Design review of a minibinder against a NIPSNAP domain-containing protein

Target sequence: MTITVFIRYRIDPHQRDVFEAYAKRWLSIIPRCGGDLIGYFMPHEGTNDVAYGLISFDSLAAYERYRAILRGDAEGRANFALAEEHKLILGEERTFLRNVVAAQ

Starting binder, 94 residues: QNYSERFIVDALLEYAGVALTLLGAKHKASEEEIEKFIEKLKERGKEAESAEEVRELLEELEGEIPKKVFEELMELLFERGEGFYKFFRRRAAQ

The site is helical and spans two stretches of the target, D17 to R25 and A74 to H86. It combines nonpolar residues, including V18, A21, A78 and L82, with charged ones such as D17, K24, R25 and E85. The starting binder meets it mainly through helix 1, with further packing from L76 and F87 and salt bridges from K28, E31 and R80.

All structures and outcomes here are computed predictions and may not reflect real binding. Each mutant is made from the best design so far, called the parent.

1. When introduced into this binder, T21->F is predicted to improve binding greatly. In helix 1, threonine packs against target R25 and hydrogen-bonds to it. Phenylalanine gives up that bond but lies across target A21, K24 and R25, probably covering the alanine and the hydrocarbon stems of both basic residues. Binder K26 also gains contact with target V18, while binder L22 loses target Y22. This mutant becomes the parent.

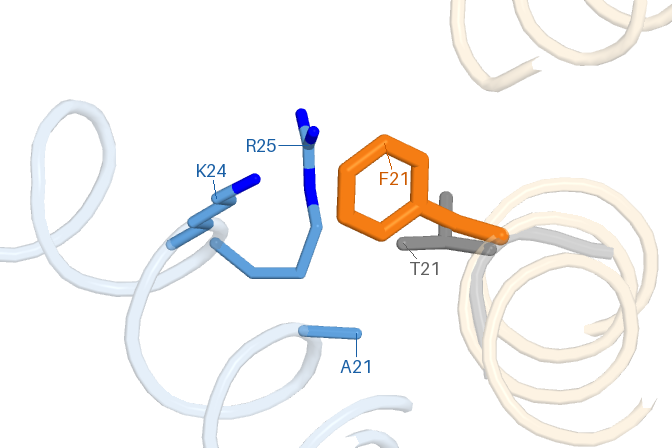
T21->F, with the old side chain in gray, the new one in orange, and target A21, K24 and R25 in blue. Only one of the repeated predictions is pictured each time, with dashes for its possible hydrogen bonds; the text follows the consensus of the predictions, so the two can differ.

2. Versus the parent, A19->L is expected to bind far worse. This helix 1 alanine rests against target L82, and the mutant has no reliable placement on the target. The likely cause is too little room for leucine, and A19 stays.

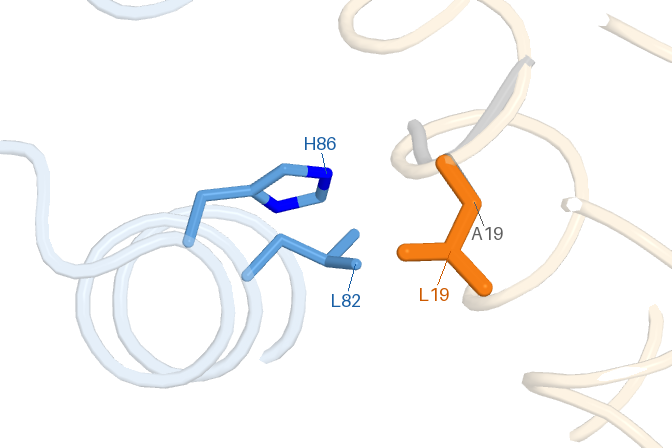
A19->L overlaid on the parent's pose, with target L82 and H86.

3. The comparison of Y3->F plus F87->Y with the parent returns better predicted binding. Loop position 3 makes no lasting target contact with either residue. In helix 5, Y87 lies against target R77, A78 and A81, just as F87 does. The contacts do not explain the gain, and neither substitution can be credited alone. Both join F21 in the new parent.

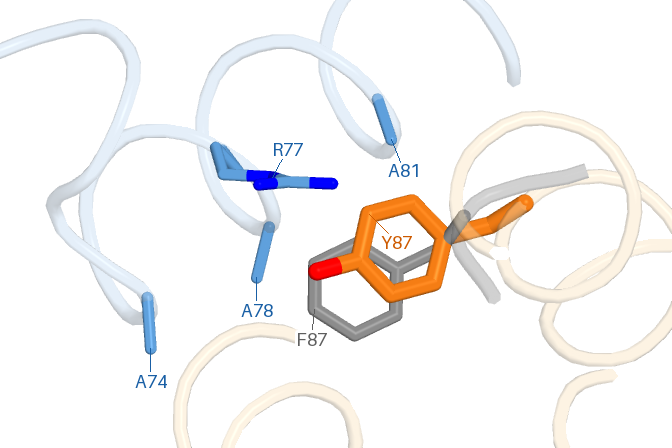
F87->Y with target A74, R77, A78 and A81.

4. The model reports greatly impaired binding for V18->L with K26->L. In the parent's helix 1, V18 sits against target A78, N79 and L82, and K26 meets target V18. The mutant cannot be placed with confidence. Leucine may crowd the valine's space, though the change at 26 could also contribute. Neither is kept.

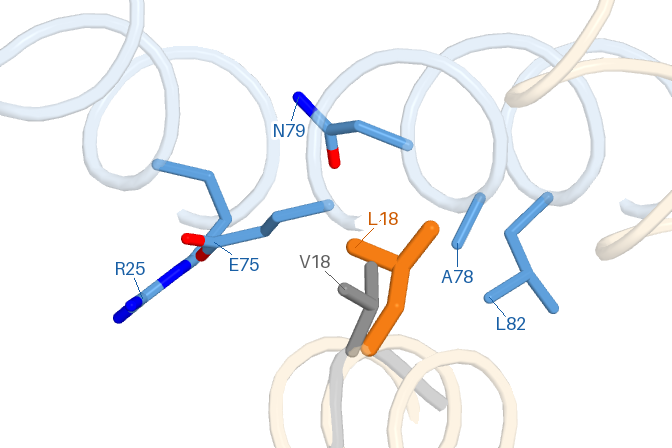
Binder V18->L overlaid on the parent's pose, with target R25, E75, A78, N79 and L82.

5. Predicted binding under V18->W with K26->F is severely impaired. The same two binder positions now carry aromatic rings, and again no dependable complex emerges. Tryptophan is plausibly too bulky beside target A78, N79 and L82, but its effect is not isolated. The parent stands.

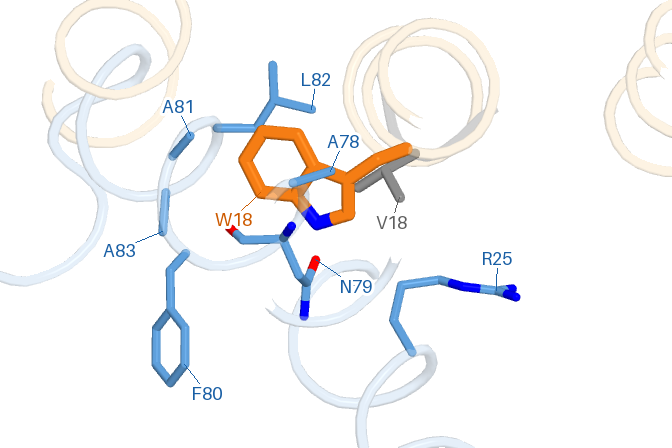
Binder V18->W overlaid on the parent's pose, with target residues including R25, A78, N79 and L82.

6. Introducing E31->K is predicted to impair binding sharply. E31, in binder helix 2, forms a salt bridge with target K24. Reversing the charge would turn attraction into repulsion, which may explain why the mutant finds no convincing position. E31 is retained.

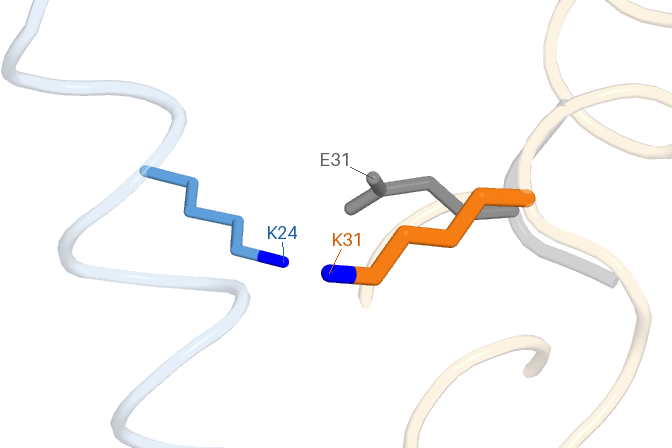
E31->K overlaid on the parent's pose, with target K24.

7. Relative to the parent, L23->T is expected to bind about equally well. Either side chain at this helix 1 position only grazes target H86, so its chemistry seems to matter little. Binder L76 picks up contact with target L82 without evident benefit. The parent keeps L23.

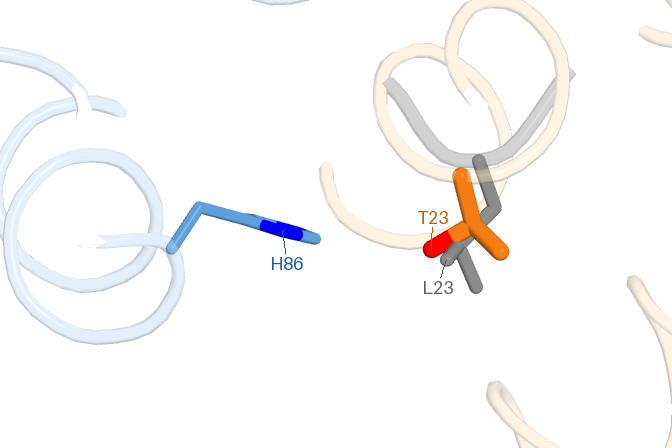
L23->T with target H86.

8. Setting E14->I plus F21->Y against the parent gives worse predicted binding. In helix 1, I14 keeps the packing against target A74 and E75 and removes a negative charge near the latter. Y21 retains target R25 but loses A21 and K24. That narrower coverage may account for the decline, although either substitution could be responsible. Both are dropped.

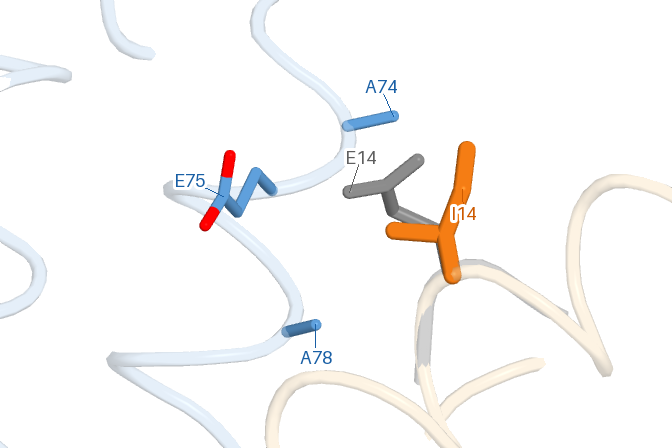
E14->I with target A74, E75 and A78.

9. For F21->Q, the model gives much weaker binding. Glutamine packs against and hydrogen-bonds to target R25, as the starting threonine does, but loses target A21 and K24. This single substitution suggests that broad nonpolar coverage is worth more here than the hydrogen bond. F21 stays.

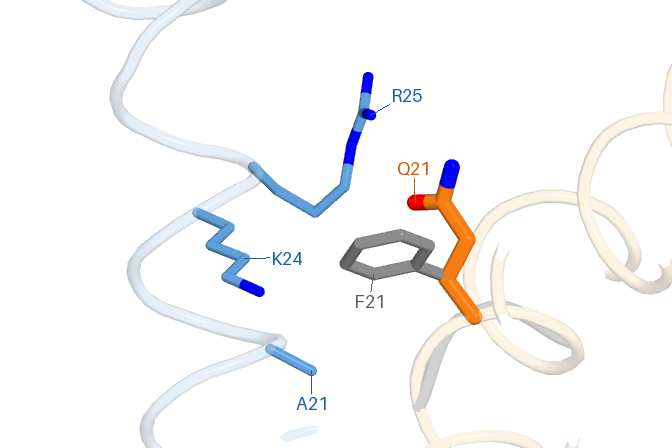
F21->Q with target A21, K24 and R25.

10. Computed binding under Y15->F with L76->F is greatly impaired. In helix 1, position 15 shifts from target A78 and L82 to R77 and A78. In helix 4, position 76 moves from target E85 to L82. Binder Y87 loses target R77 and A78, and contact with target E75 passes from binder E14 to binder V18. The missing hydroxyl, the added ring or both may unsettle the packing, and neither substitution is kept.

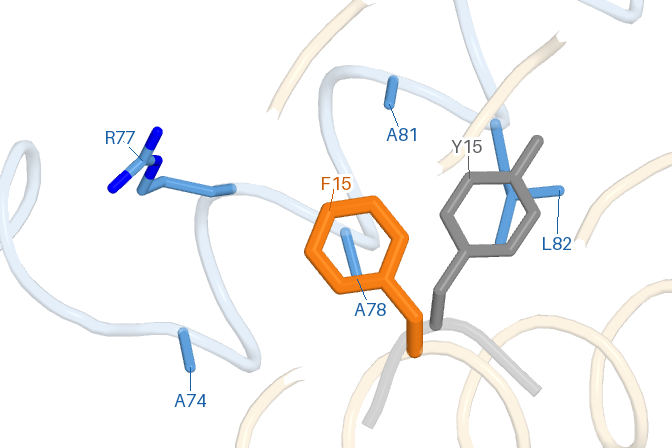
Y15->F with target A74, R77, A78, A81 and L82.

11. When placed in this binder, Y15->E is predicted to weaken binding severely. Tyrosine covers target A78 and L82, whereas the mutant has no trustworthy bound arrangement. A carboxylate is costly to strip of water and probably suits this nonpolar patch poorly. Y15 remains.

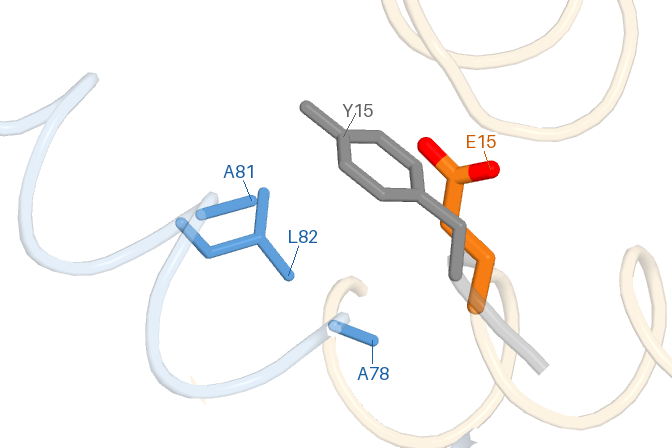
Y15->E overlaid on the parent's pose, with target A78, A81 and L82.

12. Versus the parent, L22->I with E82->D is expected to bind far worse. In helix 1, L22 contacts target V18, A21 and L82. Isoleucine, which branches nearer the backbone, keeps the first but trades the others for target Y22 and H86. Binder K26 also loses target V18, and binder Y87 loses target A78. Loop position 82 remains acidic near target E85, so the altered shape at 22 is the likelier cause, though unproven. Both are discarded.

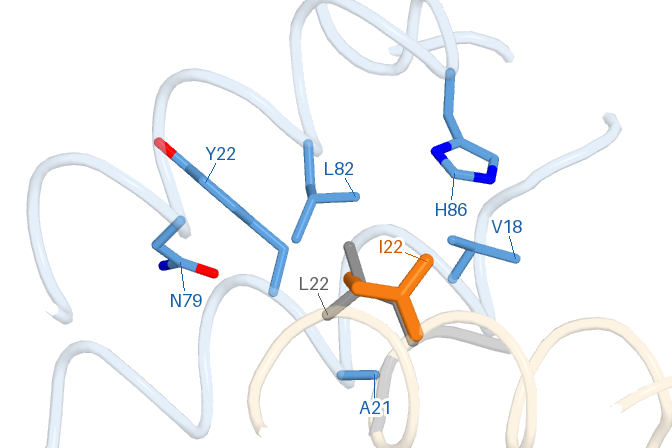
L22->I with target V18, A21, Y22, N79, L82 and H86.

13. With the parent as reference, E14->K comes out worse in predicted binding. Lysine keeps the packing against target A74 and E75 and removes the like-charge pairing, but no salt bridge appears. The contacts leave the decline unexplained, and E14 stays.

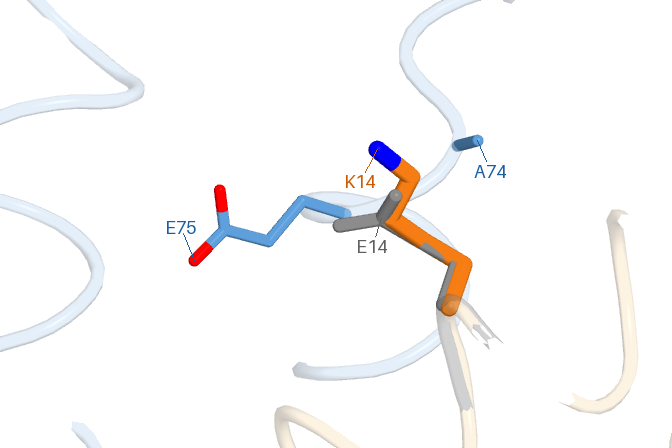
E14->K with target A74 and E75.

14. The model shows essentially unaltered binding for E82->Q. Glutamine removes a negative charge near target E85 and only brushes that residue, suggesting that any repulsion from this loop costs little. The substitution is not carried forward.

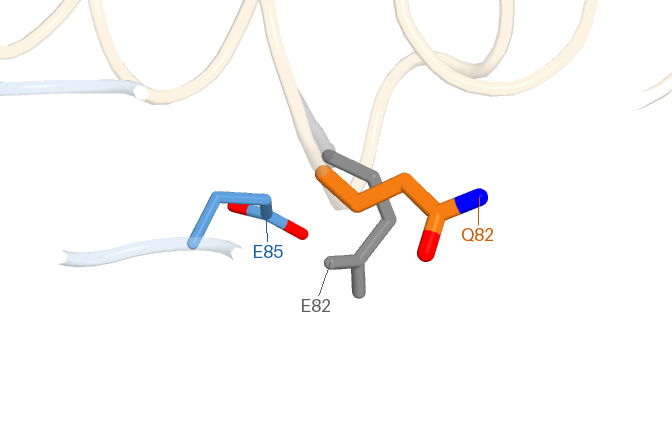
E82->Q with target E85.

15. Modelled binding under F21->L with K28->E is heavily impaired. The mutant replaces the ring covering target A21, K24 and R25 and reverses the loop charge that pairs with target D17. No reliable complex results. Reduced packing and new repulsion are both plausible causes, and the parent is unchanged.

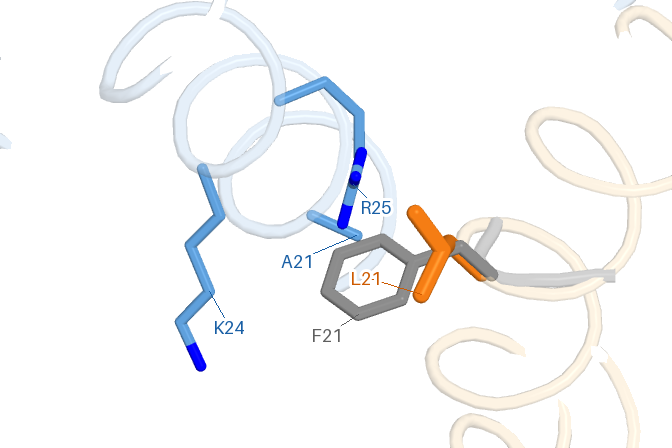
F21->L overlaid on the parent's pose, with target A21, K24 and R25.

16. Introducing V18->H into the binder is predicted to impair binding greatly. Histidine keeps target A78 and L82, loses N79 and reaches R25 and E75, while binder Y15 loses target A78. A larger, more polar ring seems to fit poorly, consistent with the leucine and tryptophan mutants. Valine is retained.

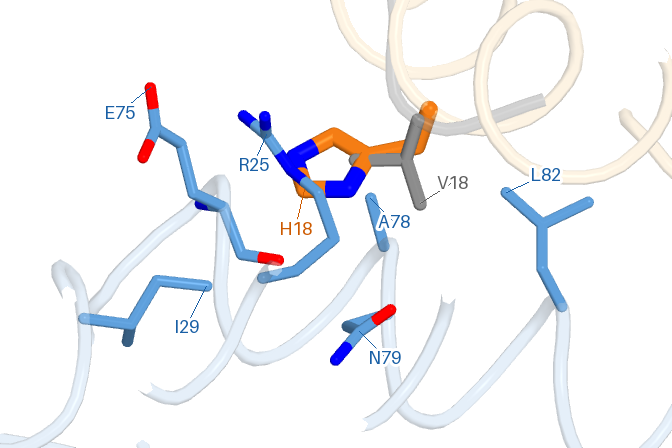
Binder V18->H with target R25, I29, E75, A78, N79 and L82.

17. Compared with the parent, E14->A with F21->L is expected to bind worse. A14 contacts only target A74, and L21 only target R25. Elsewhere, binder Y87 loses target A78, binder R90 loses its salt bridge to target E84, and binder F88 replaces R91 against target R77. Both smaller side chains may contribute, and neither is kept. The milder loss than in mutant 15 hints that K28->E adds to the damage there.

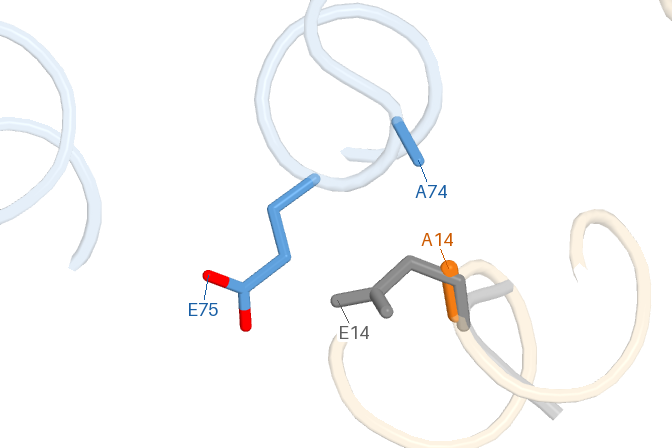
E14->A with target A74 and E75.

The best design is mutant 3, which carries Y3->F, T21->F and F87->Y. Its interface is modelled with confidence, and it is predicted to bind far better than the starting binder.

Final sequence: QNFSERFIVDALLEYAGVALFLLGAKHKASEEEIEKFIEKLKERGKEAESAEEVRELLEELEGEIPKKVFEELMELLFERGEGFYKYFRRRAAQ

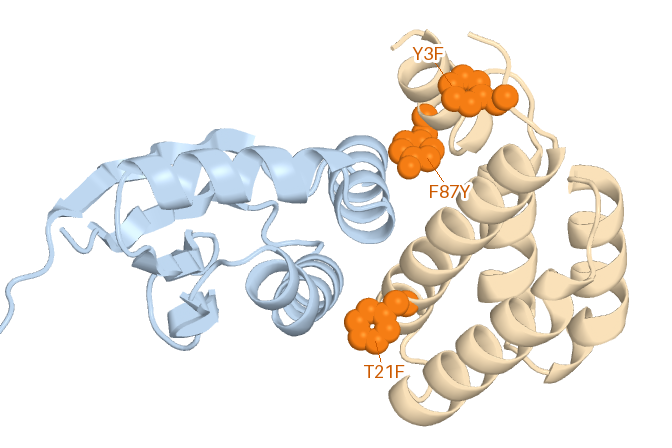
The final complex, with the target in pale blue, the binder in pale orange and the side chains that differ from the start as orange spheres.

The predictions favor an interface carried by closely fitted side chains on binder helix 1. The clearest preference is phenylalanine at 21, spanning target A21, K24 and R25. Threonine and glutamine fare much worse, and tyrosine and leucine appear only in double mutants that also lose ground. Around target A78 and L82, the favored binder residues are tyrosine at 15, a compact valine at 18, a small alanine at 19 and leucine at 22, the last supported only by a double mutant. On helix 5, they favor an aromatic ring at 87 against target R77, A78 and A81, with tyrosine preferred in combination with F3.

Around this core, the predictions favor complementary charges: binder E31 opposite target K24 and, less certainly, binder K28 opposite target D17. Binder positions 23 and 82 each tolerate the single substitution tried. The changes to avoid are extra bulk at 18 or 19, an acid at 15 and reversal of the salt-bridging charges. Removing an apparent like-charge clash brings no predicted gain at 82, and every mutant that replaces E14 is predicted to bind worse.